The starting design is a helical minibinder of 69 residues, modelled against the tRNA threonylcarbamoyladenosine biosynthesis protein TsaE from Pseudomonadota.

Target sequence: MLFSLKDESETVALGKKIAAAIKGGEIIYLSGELGAGKTTFVRGFLNALGHSGNVKSPTYTLVEPYSIDDKNIYHFDLYRINDPEELEAMGIRDYCDGESVCLYEWPEQGKEVLPDADIIISLSHKGSGREANIQPNSAKGEQVLSQISA

Starting design: RSELLDSFRNRLSFLQQQYRKGKLTEKKRRPARYQGRRYKREIKAEGDPEVLAEFERLAVIMEAVIRAR

Structure prediction before any mutation:
Amino acid sequence: MLFSLKDESETVALGKKIAAAIKGGEIIYLSGELGAGKTTFVRGFLNALGHSGNVKSPTYTLVEPYSIDDKNIYHFDLYRINDPEELEAMGIRDYCDGESVCLYEWPEQGKEVLPDADIIISLSHKGSGREANIQPNSAKGEQVLSQISA
Amino acid sequence: RSELLDSFRNRLSFLQQQYRKGKLTEKKRRPARYQGRRYKREIKAEGDPEVLAEFERLAVIMEAVIRAR
């Protein structure tokens, strides 16, 4: 499912659209080059769920937790991970409890350790804007995508 | 202002909320211990003694939250 994103506000709007379709417990991968809009997407996602504060990628801290209306959301940035065993040491699997939503920026850095995604989002540059390719990777991911219009 | 210190405050607030809701499980306590060491390393690297001193004060509170049953 392809989305053409003219500017930053459309990347935010896409994040809001996905947030409106989730039920909880989804594992979401966010792939894309530096500057492709991954954190902008996460900001839209969190804003739609009710978060009103700053949203920055946790590049140095690896994970930032959010508690919104009794739902836990975890935003990861694995850019600086060189050894997947570091993810085991931090207890990465402990965050995925079937109710919490996990958003992984740079998921390729943890390929063999991360839980399988429900939804895979690839952001890339396209002309002066961006393009998002959103694919389901589970029955839960298919359910979420069935609720959005391209 | 230190973004790392702000992030640590947010994590402390999150764990306190989880404790009050009866949701602070061992699966959440264990990663918090690991993350505490990571924060200390990165804040020391910033080289601001006032930020480090404030982090150490918050770390005492974080440890109390992690140990609470």

The binder's first helix lies across the target's strands, with binder F14 resting among target P65, Y66, S67, N72 and Y74. Its second helix meets the target loop at Y60 to L62 and a helical region running from target E86 to Y95. However plausible they look, all structures and binding effects here are computed, not measured.

## Trial 1: F14H

In the computational model, does F14H tighten or loosen the complex with the target?

Result: It loosens the modelled complex greatly. The phenylalanine in helix 1 covers target P65, Y66, S67, N72 and Y74, whereas the histidine variant cannot be placed reliably. A smaller, more polar ring probably suits this partly aromatic patch poorly. The starting design remains the current lead.

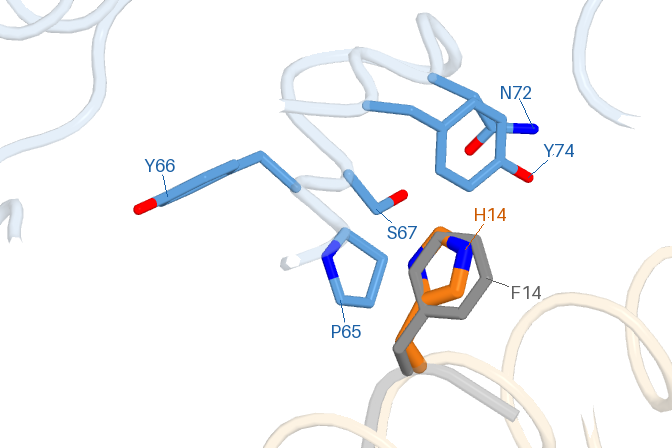
F14H is shown with target P65, Y66, S67, N72 and Y74, with the old side chain gray, the new one orange and target residues blue. Only one of the repeated predictions is pictured each time, with dashes for its possible hydrogen bonds; the text counts only contacts that most of the models share.

## Trial 2: R38K

Would R38K tighten or loosen the grip on the target?

Result: Loosen it, according to the prediction. In helix 2, arginine hydrogen-bonds to the backbone of target Y60, lies against target L62 and forms a salt bridge with target E86. Lysine keeps the charge but yields no dependable bound structure, suggesting that arginine's reach and broad hydrogen-bonding tip matter. Binder R38 stays.

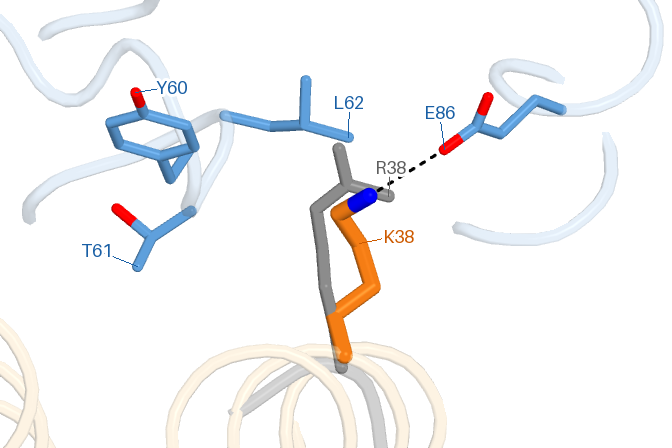
R38K is shown with target Y60, T61, L62 and E86.

## Trial 3: Y39I

With Y39I, is binding to the target tightened or loosened?

Result: Tightened, by the look of the model. Either side chain rests on target T61 from helix 2, but contacts shift elsewhere. Binder N10 gains a hydrogen bond to target E64, binder R11 settles against target P65, and binder Q35 moves its bond from the backbone of target T61 to that of V63. Binder E3 stops packing against target K56. The more compact isoleucine may let the helices seat better. This variant becomes the current lead.

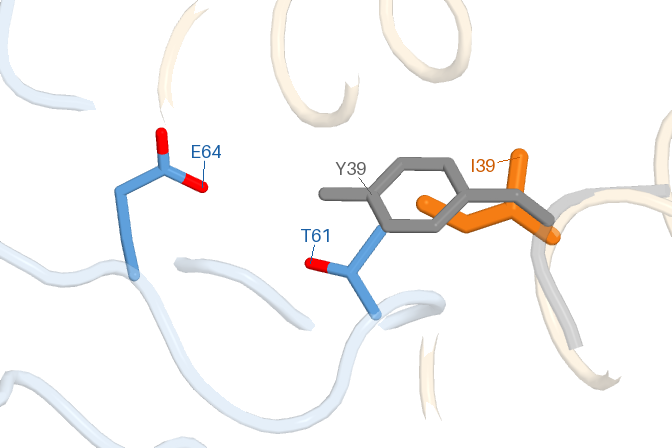
Y39I is shown with target T61 and E64.

## Trial 4: Q18L

How is binding affected by Q18L?

Result: Negatively, with a large predicted loss. In the current lead, this helix 1 glutamine hydrogen-bonds to target S67 and N72. Leucine is similar in size but lacks the polar amide, which may be why no trustworthy bound arrangement emerges. The replacement is dropped.

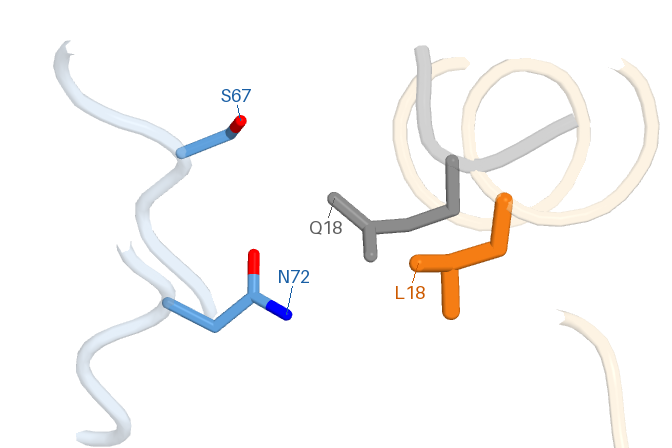
Q18L is shown with target S67 and N72.

## Trial 5: R11H and Q17D

In the computational model, do R11H and Q17D together tighten or loosen the complex?

Result: They tighten the modelled complex greatly. Both sit in helix 1. Binder R11 touches target P65 and hydrogen-bonds to target Y95; histidine instead bonds to the backbone of target V63 and nestles against both V63 and P65. Binder Q17 only grazes target S67, while aspartate hydrogen-bonds to it. Binder Q35 also returns from the backbone of target V63 to that of T61.

Shorter polar side chains may fit this strand more closely, though neither replacement can be credited alone. Both pass into the current lead.

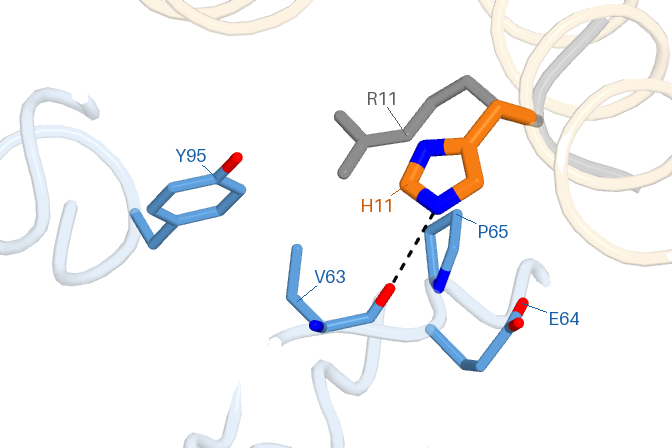
R11H is shown with target V63, E64, P65 and Y95.

## Trial 6: A53R

Would A53R tighten or loosen the grip on the target?

Result: Neither, likely, as the prediction is about the same. Binder position 53 lies in helix 3, where neither alanine nor the much longer arginine makes lasting contact with the target. The current lead keeps alanine.

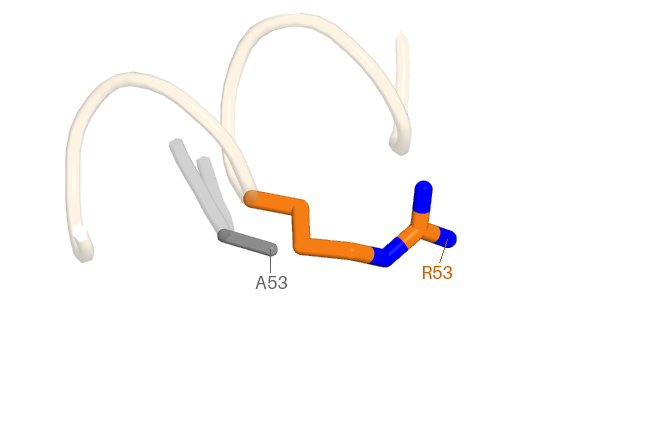
A53R is shown, with no target residue near enough to draw.

## Trial 7: K27Y and K28T

With K27Y and K28T, is binding tightened or loosened?

Result: Loosened, and by a wide margin in the model. In helix 2, tyrosine lies against target D94 as binder K27 does. Binder K28 skims target N72 and Y74, and threonine skims only Y74. Binder Y34 and Q35 gain hydrogen bonds to target E86 and the target V63 backbone respectively, while binder H11 loses its packing against V63.

These shifts hardly explain so large a loss. Removing positive charge near target D94 and D97 might contribute, but the replacements' effects cannot be separated. Neither is kept.

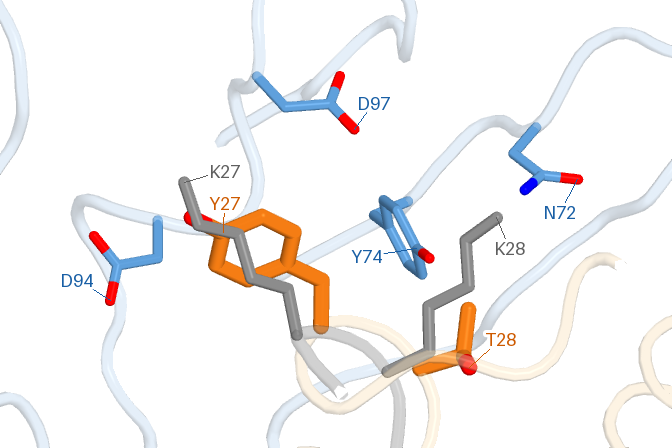
K27Y and K28T are shown with target N72, Y74, D94 and D97.

## Trial 8: P31I

How is binding affected by P31I?

Result: It isn't, really, in the prediction. Proline and isoleucine both offer target Y95 a nonpolar surface from helix 2. Salt bridges form between binder K21 and target D70 and between binder K27 and target D94, while K21 releases the backbone of target D69 and binder R30 loses its bridge to D94. The exchanges may roughly cancel. Proline stays.

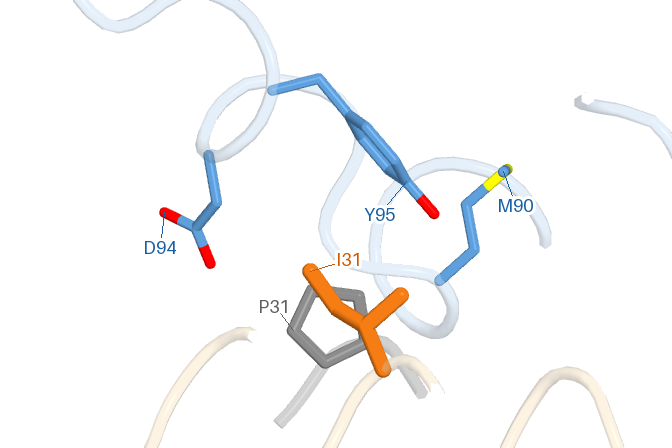
P31I is shown with target M90, D94 and Y95.

## Trial 9: E3G and Q35G

In the computational model, do E3G and Q35G tighten or loosen the complex?

Result: They loosen it severely, leaving no reliable predicted placement. Binder E3, in helix 1, forms a salt bridge with target K56, and binder Q35, in helix 2, hydrogen-bonds to the backbone of target T61. Glycine removes these side chains and tends to destabilize helices, so either replacement could be responsible. Both are discarded.

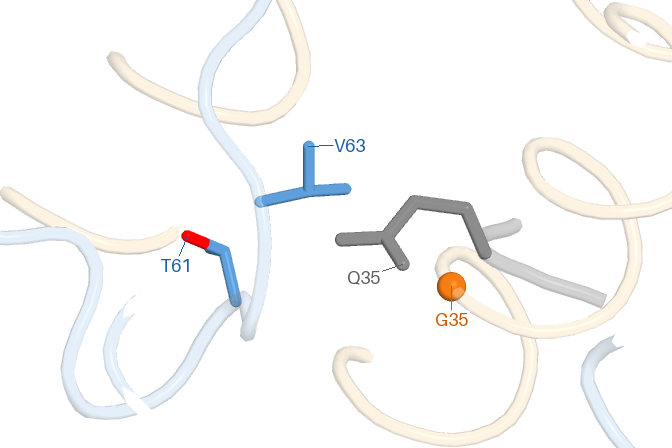
Q35G is shown with target T61 and V63.

## Trial 10: D17H

Would D17H tighten or loosen the grip on the target?

Result: Neither, as far as the model can tell. Histidine preserves the hydrogen bond that aspartate makes from helix 1 to target S67, so either polar group seems to serve. Binder K21 loses its bonds to target S67 and the target D69 backbone without evident cost. The current lead keeps aspartate.

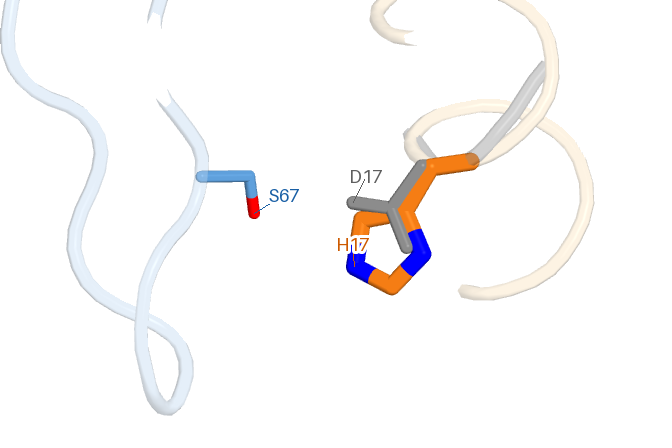
D17H is shown with target S67.

## Trial 11: K28Y

With K28Y, is binding to the target tightened or loosened?

Result: Greatly loosened, going by the prediction. From helix 2, tyrosine hydrogen-bonds to target N72 and Y74, which lysine only brushes. Binder S7, K27 and P31 also gain contacts with target T61, D97 and M90 respectively. However, binder H11 loses both its backbone bond and its packing at target V63, and binder K23 lets go of the target D70 backbone. The bulky ring may make its new contacts at the expense of helix 1's fit. Lysine stays.

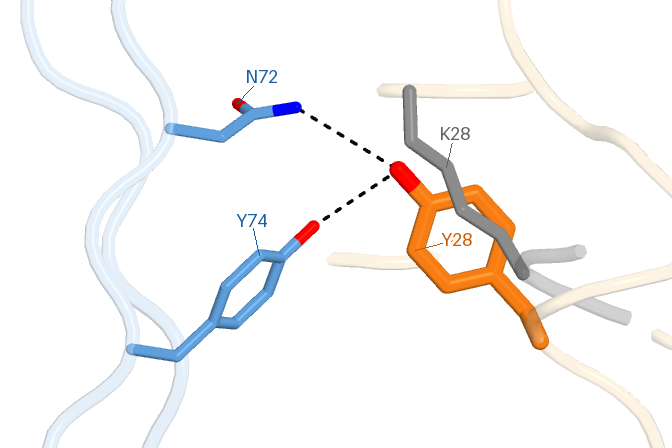
K28Y is shown with target N72 and Y74.

## Trial 12: N10Y

How is binding affected by N10Y?

Result: Negatively, and the computed loss is large. This helix 1 asparagine hydrogen-bonds to target E64 and the backbone of target P65. Tyrosine keeps the backbone bond and leans on both residues, but gives up the bond to E64. Farther along, binder D17 and K21 lose their bonds to target S67, and K21 its bond to the target D69 backbone. Despite new contacts from binder H11, R30 and Q35, the large ring may disturb how the helix follows the strand. Asparagine is retained.

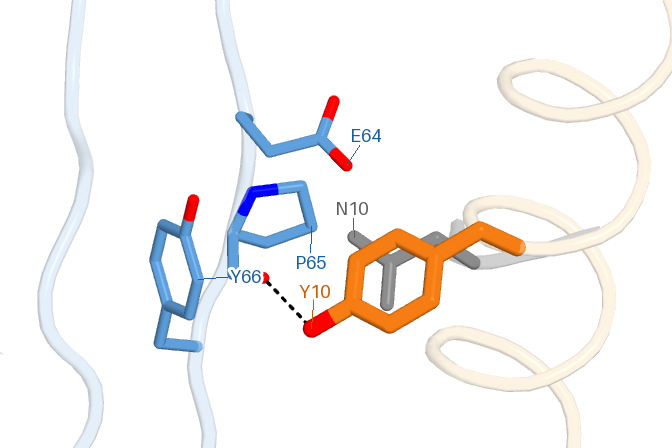
N10Y is shown with target E64, P65 and Y66.

## Trial 13: E42L

In the computational model, does E42L tighten or loosen the complex?

Result: It tightens the modelled complex. The helix 2 glutamate scarcely reaches target Y60, whereas leucine packs against it, and a nonpolar side chain is plausibly the better partner for that aromatic ring. Binder P31 also gains contact with target D94, while binder R38 loses its salt bridge to target E86. E42L joins the current lead.

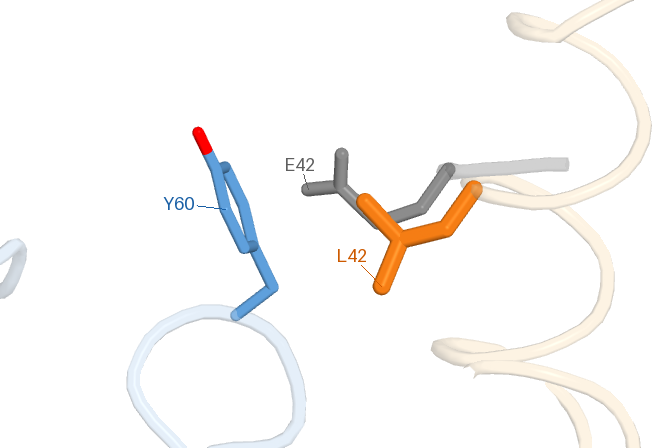
E42L is shown with target Y60.

## Trial 14: E3Q and P31S

Would E3Q and P31S tighten or loosen the grip on the target?

Result: Neither, likely, with predicted binding about level. In helix 1, glutamine reduces the salt bridge with target K56 to a glancing touch. In helix 2, proline's packing against target D94 and Y95 gives way to serine's faint contact with target M90 and Y95. Binder Q35 gains packing against target V63, which may compensate, or the lost contacts may simply matter little. Neither replacement is carried forward.

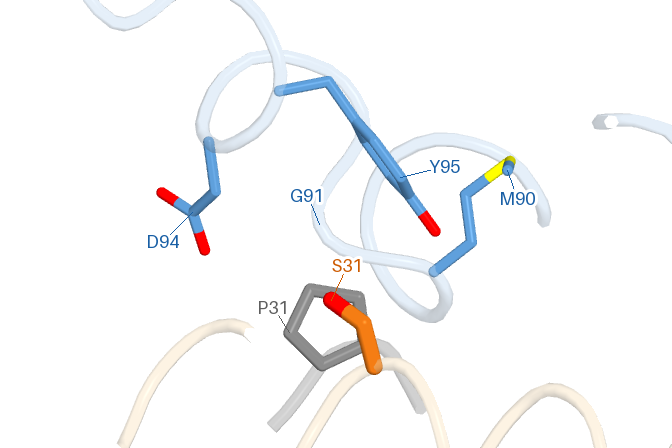
P31S is shown with target M90, G91, D94 and Y95.

## Trial 15: R37Q

With R37Q, is binding to the target tightened or loosened?

Result: Seemingly neither, in the model. Although binder position 37 belongs to helix 2, neither arginine nor glutamine engages the target consistently, which probably makes the charge dispensable. The current lead is unchanged.

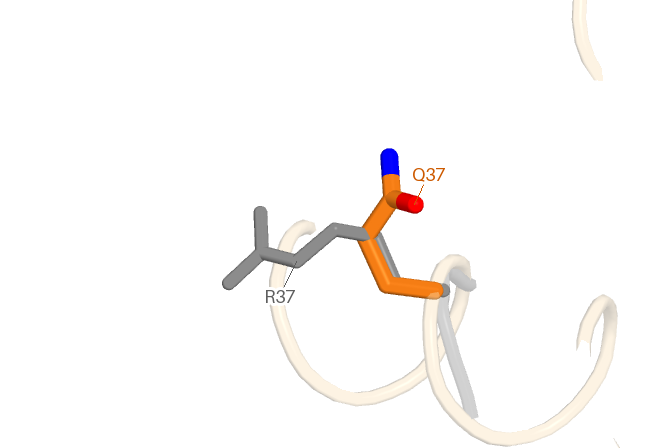
R37Q is shown, with no target residue close enough to appear.

## Trial 16: K23H

How is binding affected by K23H?

Result: It isn't, really, as computed. This lysine in a binder loop just brushes target D70, and histidine makes no persistent contact. Binder N10 also loses its hydrogen bonds to target E64 and P65, hinting that N10Y suffers from more than a missing bond. Lysine stays.

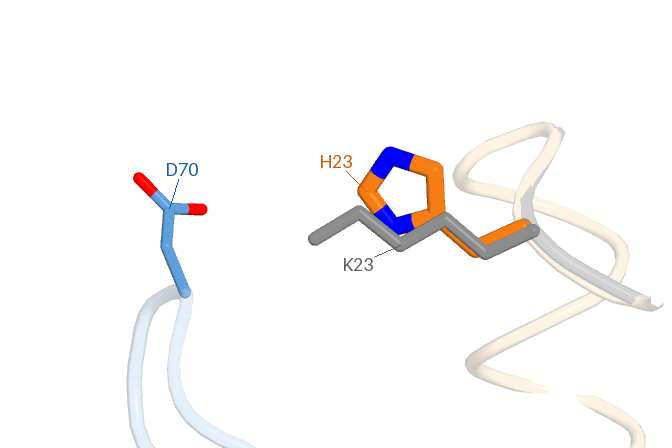
K23H is shown with target D70.

## Trial 17: K27H

In the computational model, does K27H tighten or loosen the complex?

Result: Neither; the modelled complex holds about as well as before. Like lysine, histidine rests against target D94 from helix 2, and it adds a hydrogen bond to target D97. That bond may offset the reduced positive charge beside these acidic residues. The replacement is not adopted.

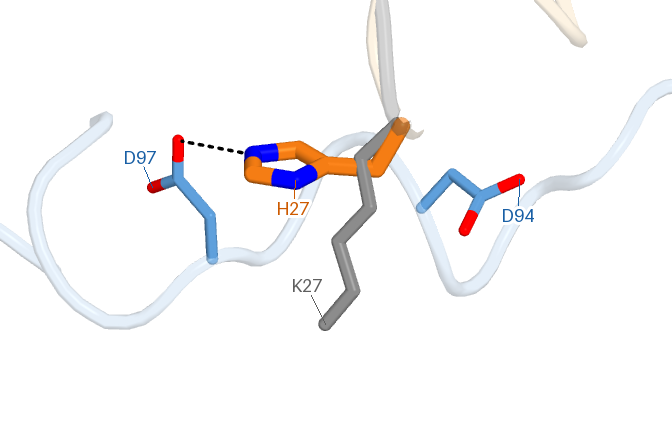
K27H is shown with target D94 and D97.

## What the predictions favor

The best design of the series carries R11H, Q17D, Y39I and E42L. It is predicted to bind far better than the starting design, with a confidently modelled interface.

Final design: RSELLDSFRNHLSFLQDQYRKGKLTEKKRRPARYQGRRIKRLIKAEGDPEVLAEFERLAVIMEAVIRAR

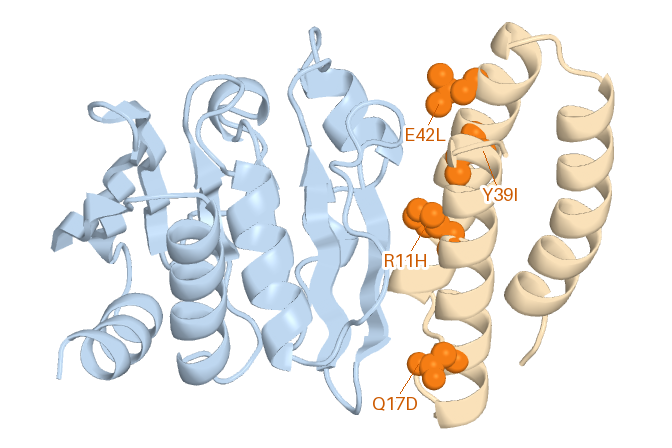
The whole final complex is shown with the target pale blue, the binder pale orange and side chains that differ from the start as orange spheres.

Along the target's strands, the predictions favor phenylalanine at binder position 14, surrounded by modestly sized hydrogen-bonding side chains: asparagine at 10, glutamine at 18, and histidine at 11 together with aspartate or histidine at 17. Against the target loop at Y60 to L62, they favor arginine at binder position 38 and aliphatic side chains nearby, isoleucine at 39 and leucine at 42. Binder Q35 also bonds to this loop's backbone, though its contribution is never isolated.

Binder positions 23, 37 and 53 tolerate the replacements tried, and K27H, P31I and the pairing of E3Q with P31S likewise leave predicted binding about level. The predictions disfavor histidine at binder position 14, leucine at 18, lysine at 38, and the pairs E3G with Q35G and K27Y with K28T. They also disfavor tyrosine at binder position 10 or 28, where new local contacts come with lost ones between helix 1 and the target's strand.